Designing a minibinder for a DUF4440 protein

How does a helical binder hold a surface made largely of loops? The site on this DUF4440 domain-containing protein from Pseudomonadota mixes polar side chains and backbone groups with small nonpolar patches. A partner must cover the oily parts without stranding polar groups away from water.

Target: MSEVRTTQPETIHPTNIQCGDINQSTIIEEVRAAFNQYEQALMKNDLEALDRFFWADSRVIRFGANENLYGIEAIRAFRQARPTQGLARTLRETHITAFGQNFAIATTEFLRPGQPIGRQTQVWVCLAEGWRIVSAHVSALPSAMAEV

Starting binder: MTFEEKLQQFADLIEEIAAAVEQATDELFKQQLQYLLNEAEDVYNEIAAAYEAGEPISEEAAKFYIEIKRRFFEEMFEQLIEEYRARMRRRNQ

In silico complex, binder last:
């Protein structure tokens, strides 16, 4: 007979994610569809569609390679101001992981001619209005320095 | 403030970083500054090219875009300087 814990238990919630609730195929398909629709909107600079995929709240945050955007108003202003040339990109190593039916993380690498390899993480949540990005992070590998 | 004046503020920051690169004697600090300078110049040139091409954006949106980028590079520049100074203090102790 062994004591596992004697002082303080771990916080355990009645709705803990179970192993079978990770990467349910229908949820992965939903998130991939939203992810692909967002990517198509980006390629076309469809500002209305791009806005719909972001959580319309002051708490949403997008970190880009050269900017930090806090809240939906900053994200909207950035999208309206962003030059439209050079938005096209090729994705690779796109991975989606879902936990339960309303939370997912999408990560990808992206390539643009003449630029360092980019990486993007998006946190997706299924809200009342559908799947929305609630947090996004973009970074670049410093491979441009190696080419000098 | 006009778009051109905002763009000049960004150019002024780039000149400050460039001057810091020229003055730096610590190899690591100089390399970090050079990387930041290259990134800032690339962003500046992208904005200038979009403006010359007549991109259809409002003046207010364009000024906001420039300010977001300039502030990011200003904060990074300040951070590199502070990290360098902290390293030099530890080395002198």
């Amino acid at each position: 007979m062994s004591e596992v814990r004697t002082t303080q238990p771990e916080t355990i919630h009645p709705t803990n994610i179970q192993c079978g609730d990770i990467n349910q195929s229908t949820i992965i398909e939903e998130v991939r569809a939203a992810f692909n629709q967002y990517e198509q909107a980006l390629m076309k600079n469809d500002l209305e569609a791009l806005d719909r995929f972001f959580w319309a709240d002051s708490r949403v945050i997008r970190f880009g390679a050269n900017e930090n955007l806090y809240g939906i108003e900053a994200i909207r202003a950035f999208r309206q101001a962003r030059p439209t040339q050079g938005l096209a990109r090729t994705l690779r190593e796109t991975h989606i992981t879902a936990f339960g039916q309303n939370f997912a993380i999408a990560t990808t690498e992206f390539l643009r001619p003449g630029q360092p390899i980019g990486r993007q993480t998006q946190v997706w949540v299924c809200l009342a209005e559908g799947w929305r990005i609630v947090s996004a992070h973009v970074s670049a590998l410093p491979s441009a320095m190696a080419e000098v | 403030m006009t778009f051109e004046e905002k763009l000049q503020q960004f150019a002024d920051l780039i000149e400050e970083i460039a001057a810091a690169v020229e003055q730096a004697t610590d190899e690591l600090f100089k390399q970090q500054l050079q990387y930041l300078l290259n990134e800032a110049e690339d962003v500046y040139n992208e904005i200038a090219a979009a403006y010359e091409a007549g991109e259809p954006i409002s003046e207010e949106a364009a000024k906001f875009y420039i300010e977001i980028k300039r502030r990011f590079f200003e904060e990074m520049f300040e951070q590199l300087i502070e990290e360098y100074r902290a390293r030099m203090r530890r080395r002198n102790q």

All structures and binding changes here come from computation, with nothing measured at the bench. Every substitution is made in the binder, and each design is built on and compared with the reference, the best design so far.

Design 1 combines A61I, Y65F and F73Y in helix 3. Ala61 touches target Ala81, Tyr65 lies against target Phe78, Ala81, Arg82 and Pro83, and Phe73 meets target Asn66. Does the variant gain or lose affinity?

Prediction: It loses a great deal, and no reliable pose emerges. Removing a hydroxyl or adding bulk could disturb this closely fitted area, but the three effects cannot be separated.

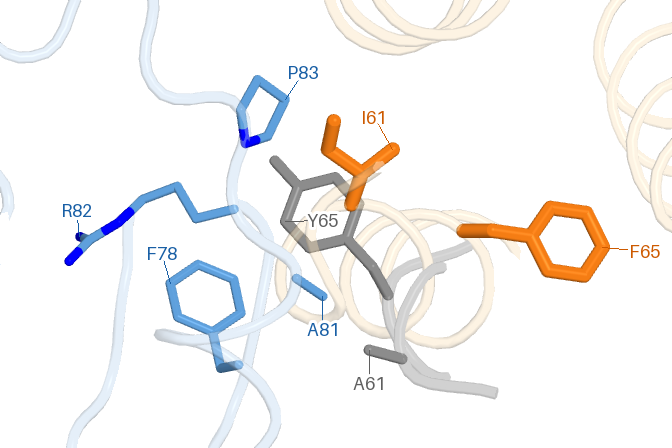
Y65F and A61I overlaid on the reference pose near target Phe78, Ala81, Arg82 and Pro83, with old side chains gray, new ones orange and target residues blue. In every panel, a dashed line is a polar contact in that particular model; a bond that most other predictions lack is treated as absent in the text.

Design 2 makes L28I, F64K and F73Y. Leu28 in helix 2 has no steady target contact, while Phe64 in helix 3 rests on target Ala77 and Phe73 on target Asn66. Does binding go down?

Prediction: Yes, it drops sharply, leaving the binder's placement uncertain. A charge beside a nonpolar patch may be costly, though lysine is not tested alone.

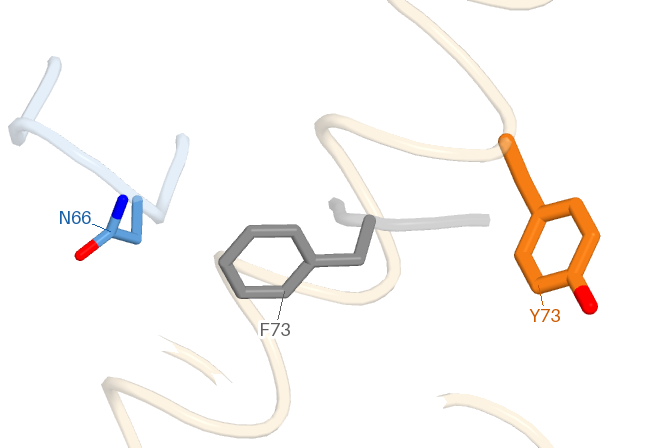
F73Y overlaid on the reference pose beside target Asn66.

Design 3 makes R71K at a helix 3 position with no lasting target contact. Does this give the target a stronger partner?

Prediction: No, an equivalent one. Lysine keeps the charge and also stays clear of the target. Binder Ile57 loses contact with target Ala81, at no evident cost.

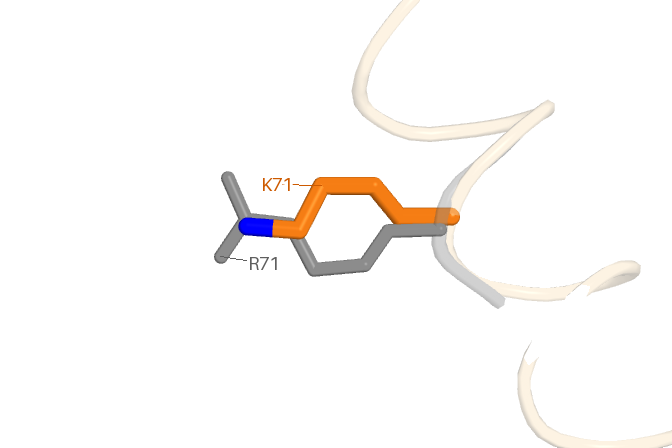
R71K, with no target residue close enough to draw.

Design 4 makes F64A, removing the ring that rests on target Ala77. Is affinity gained or lost?

Prediction: Neither; it is conserved. Alanine only grazes target Ala81, and the pose shifts. Binder Glu55 gains contact with target Gln85 and binder Ile68 with target Phe78, while binder Ala50, Ile57 and Ile68 each give up a contact. These exchanges may offset one another.

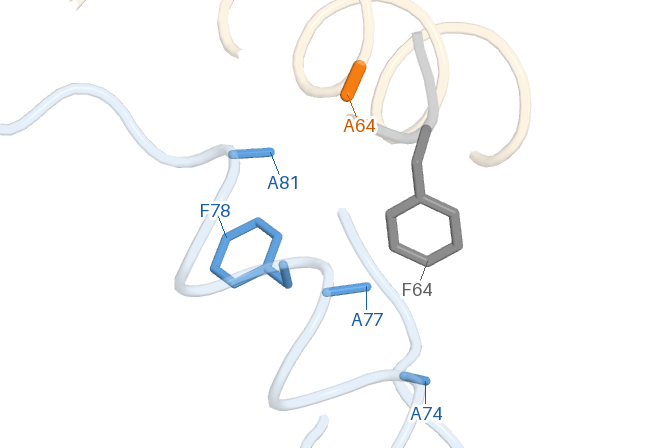
F64A near target Ala74, Ala77, Phe78 and Ala81.

Design 5 makes A61Y, enlarging the small side chain that touches target Ala81. Does binding fall?

Prediction: No, it holds steady. Tyrosine spans target Ala77, Gln80 and Ala81, while binder Ile57 leaves Ala81. There seems to be room for a ring but little reward for it.

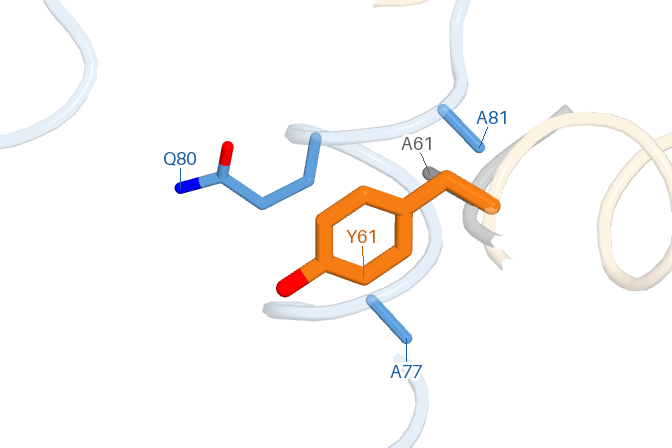
A61Y beside target Ala77, Gln80 and Ala81.

Design 6 makes E39Y in helix 2, where glutamate just brushes target Asn66. Is this a stronger partner?

Prediction: No, a weaker one, without a dependable pose. The ring may crowd the target loop, or the charge may matter; the old, faint contact does not explain the loss.

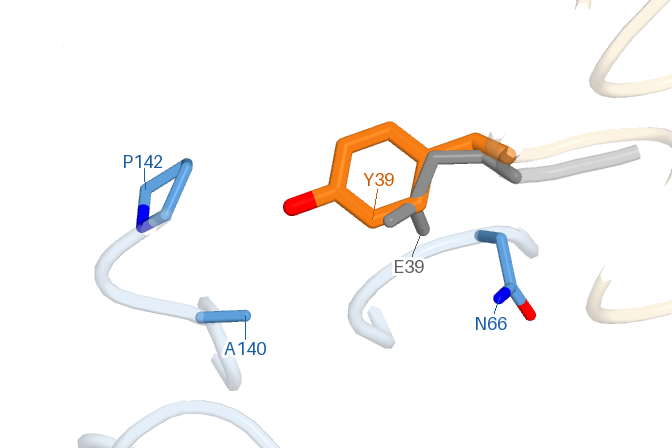
E39Y near target Asn66, Ala140 and Pro142.

Design 7 makes E46M in helix 2, where glutamate lies against target Pro83. Does the variant gain or lose affinity?

Prediction: Neither; it stays about level. Methionine makes no steady target contact, so the glutamate's contact probably contributes little.

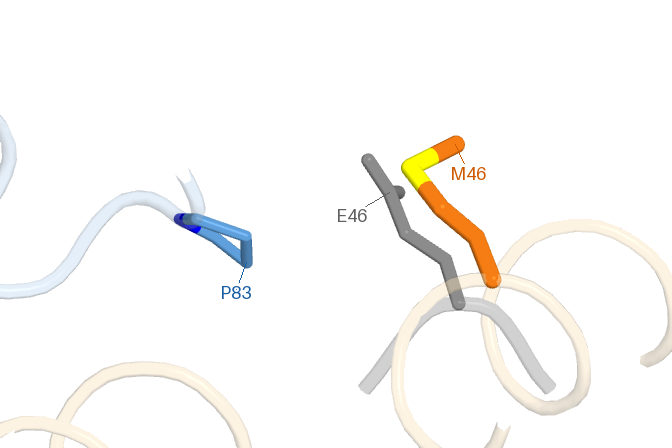
E46M near target Pro83.

Design 8 makes I57F in the loop between helices 2 and 3, where isoleucine touches target Ala81. Does binding go down?

Prediction: No, it holds. Phenylalanine settles on target Pro83 instead, apparently trading one nonpolar contact for another of similar worth.

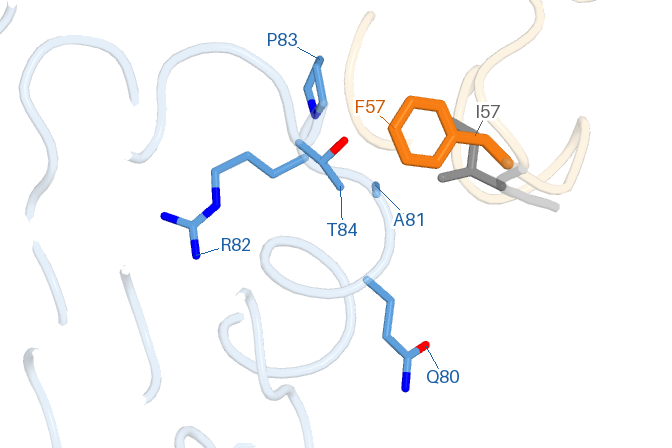
I57F beside the target stretch from Gln80 to Thr84.

Design 9 makes F73Y alone, adding a hydroxyl to the ring that meets target Asn66. Does the target get a stronger partner?

Prediction: No, a comparable one. Tyrosine keeps the packing, and both it and binder Lys69 form hydrogen bonds to Asn66, while binder Ile57 leaves target Ala81. The new bonds may merely replace bonds to water. F73Y by itself therefore does not account for the losses in designs 1 and 2.

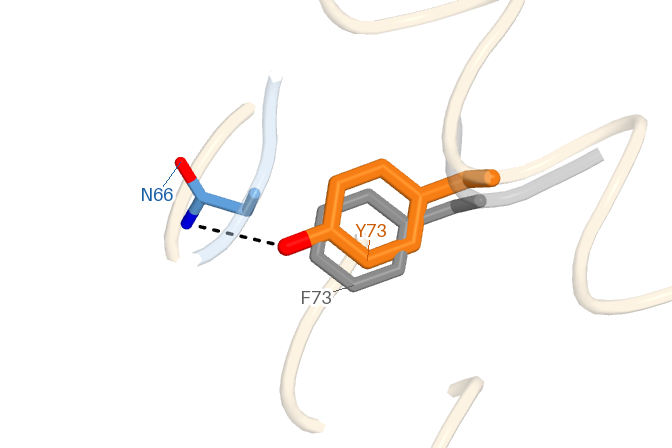
F73Y beside target Asn66.

Design 10 makes Y35I in helix 2, where tyrosine rests on target Pro142. Is affinity gained or lost?

Prediction: Neither; it is essentially unchanged. Isoleucine touches target Ala144 instead, suggesting that this outlying contact needs no ring.

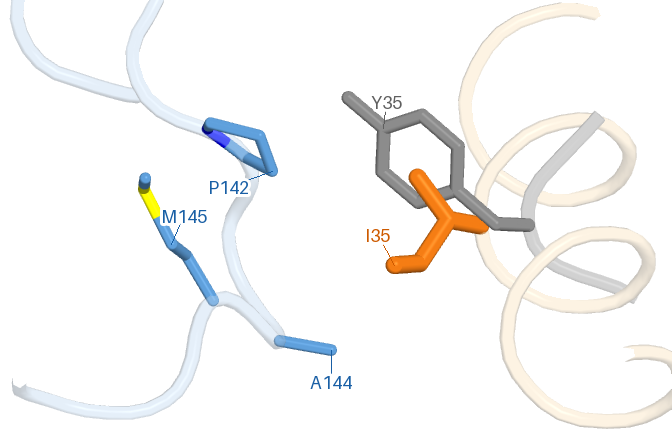
Y35I near target Pro142, Ala144 and Met145.

Design 11 makes F64M, putting a flexible chain in place of the ring on target Ala77. Does binding drop?

Prediction: No, it stays much the same. Methionine keeps that contact, binder Phe72 reaches target Asn68, and binder Ile57 leaves target Ala81. As with alanine, the ring seems dispensable.

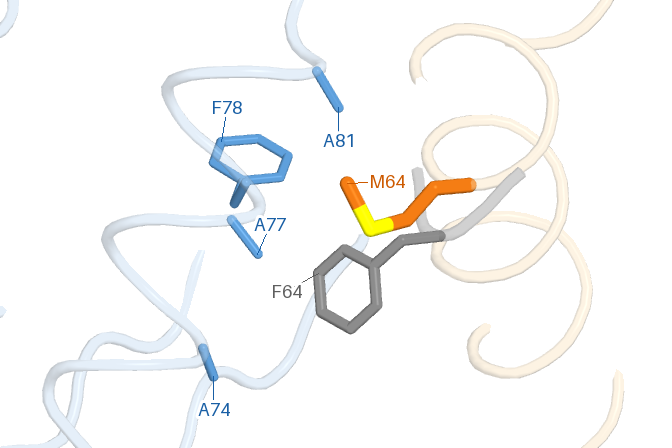
F64M near target Ala74, Ala77, Phe78 and Ala81.

Design 12 makes P56Y in the loop between helices 2 and 3, where proline has no steady target contact. Is this a stronger partner?

Prediction: Yes, a far stronger one, and it becomes the reference. Tyrosine packs against target Arg82 and Pro83. Next door, binder Glu55 now hydrogen bonds through its backbone to target Thr84, including a backbone-to-backbone bond, and touches target Gln85. Binder Ile57 and Ile68 lose contact with target Ala81 and Glu67, respectively. The broad ring likely suits the flat surfaces of arginine and proline, and removing the binder's proline may let the two loops pair.

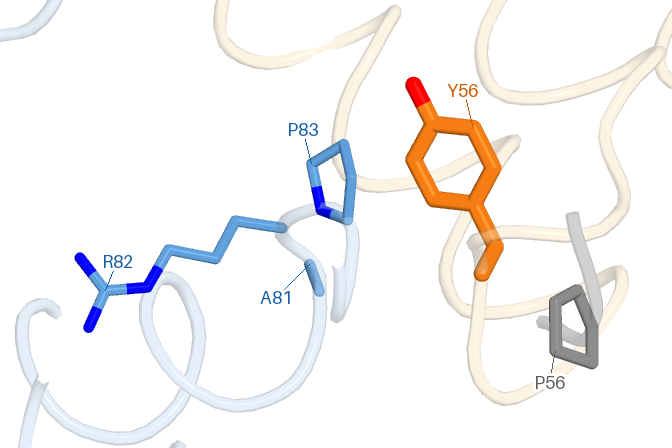
P56Y near target Ala81, Arg82 and Pro83, with the old binder overlaid on the new pose.

Design 13 combines Y56M, Y65I and F72H. Tyr56 covers target Arg82 and Pro83, Tyr65 covers those plus target Phe78 and Ala81, and Phe72 in helix 3 lies on target Asn66 and Glu67. Does the variant gain or lose affinity?

Prediction: It loses heavily, with no trustworthy pose. Two rings vanish and a third becomes smaller and more polar, so lost packing is a plausible cause, though no single substitution can be blamed.

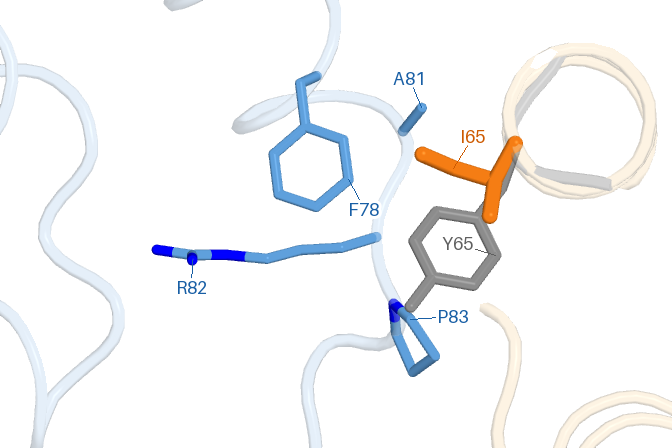
Y65I overlaid on the reference pose near target Phe78, Ala81, Arg82 and Pro83.

Design 14 makes F10L in helix 1, at a position without steady target contact. Does binding go down?

Prediction: No, it goes up, and this becomes the reference. Leucine also stays off the target, but binder Ile57 gains contact with target Gln80. An adjustment within the binder's fold is possible; the contacts do not settle the cause.

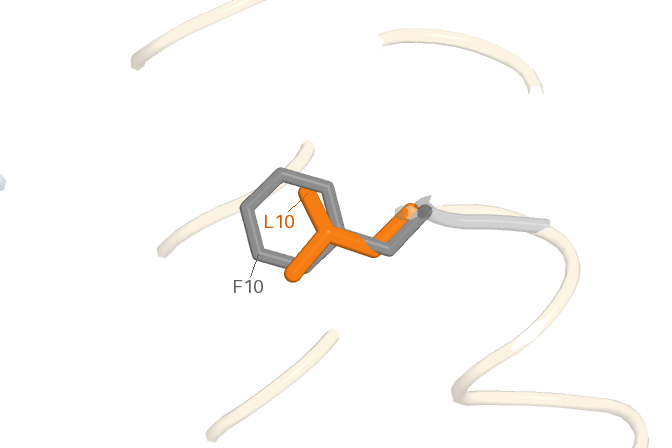
F10L, with no target residue near enough to show.

Design 15 makes E55D, shortening the loop residue that touches target Gln85 and bonds through its backbone to target Thr84. Is this a stronger partner?

Prediction: No, a weaker one, so Glu55 stays. Aspartate touches target Pro83, Thr84 and Gln85 and hydrogen bonds to the last two. However, the backbone-to-backbone bond disappears, binder Tyr56 leaves target Arg82, and binder Ile57 leaves Thr84. The shorter side chain probably makes its bonds at the expense of the loop's overall fit.

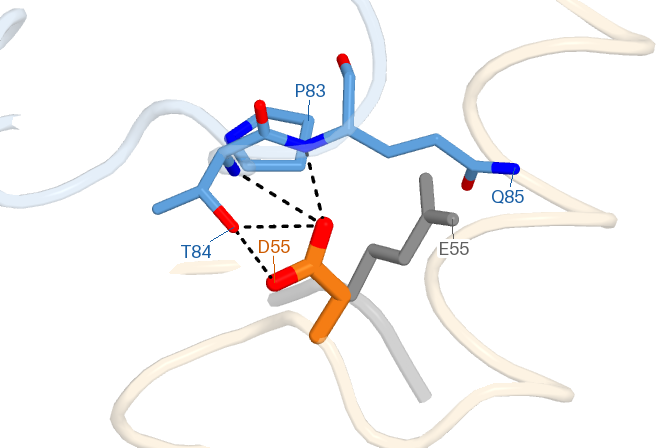
E55D beside target Pro83, Thr84 and Gln85.

Design 16 combines M1Q, Y35M and F64A. Met1, at the chain's start, has no steady target contact, Tyr35 rests on target Pro142, and Phe64 touches target Ala77 and Ala81. Is affinity gained or lost?

Prediction: It is gained, and all three substitutions are kept. Gln1 and Met35 make no lasting target contact, and Ala64 only skims target Ala81. These contacts do not explain the gain. F64A alone was neutral in an earlier reference, and no single substitution can take the credit.

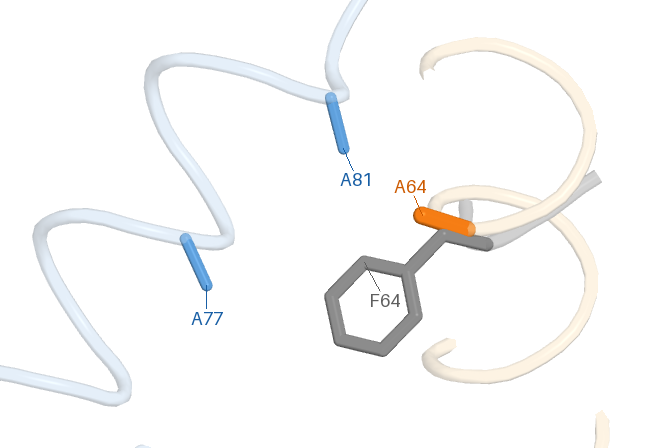
F64A near target Ala77 and Ala81.

Design 16 is the best overall, carrying M1Q, F10L, Y35M, P56Y and F64A. It is predicted to bind far better than the starting binder, with a confidently modelled interface.

Final binder: QTFEEKLQQLADLIEEIAAAVEQATDELFKQQLQMLLNEAEDVYNEIAAAYEAGEYISEEAAKAYIEIKRRFFEEMFEQLIEEYRARMRRRNQ

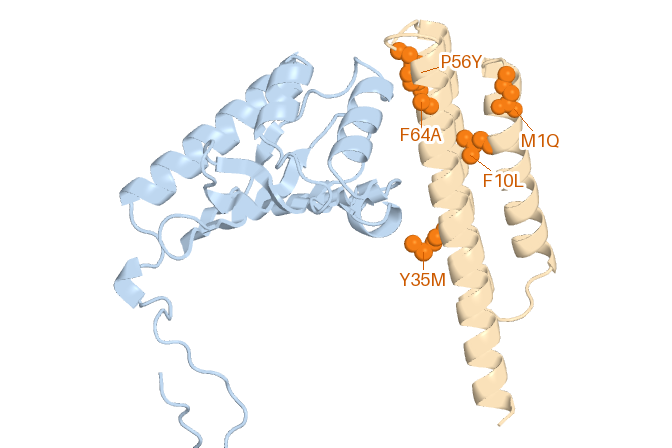
The final complex, with the target pale blue, the binder pale orange and side chains that differ from the start as orange spheres.

What does this target want? The predictions favor aromatic cover of target Arg82 and Pro83, most clearly by tyrosine at binder position 56, with Glu55 pairing its backbone with target Thr84. Binder Tyr65 extends that cover to target Phe78 and Ala81, surrounded by nonpolar contacts from binder Ala50, Ile57, Ala61 and Ile68. Around target Asn66, the models retain binder Val43, Phe72, a ring at position 73, and Lys69, which forms a salt bridge with target Glu67. Positions 65, 69 and 72 are never varied alone, so their needs are inferred mainly from contacts.

The predictions also favor leucine at binder position 10, away from the interface, and require no ring at 35 or 64. They argue against tyrosine at 39, aspartate at 55, and replacing several interface rings at once. Extra contacts or hydrogen bonds do not by themselves improve predicted binding; what appears to count is how well the binder fits the target loop from Arg82 to Gln85.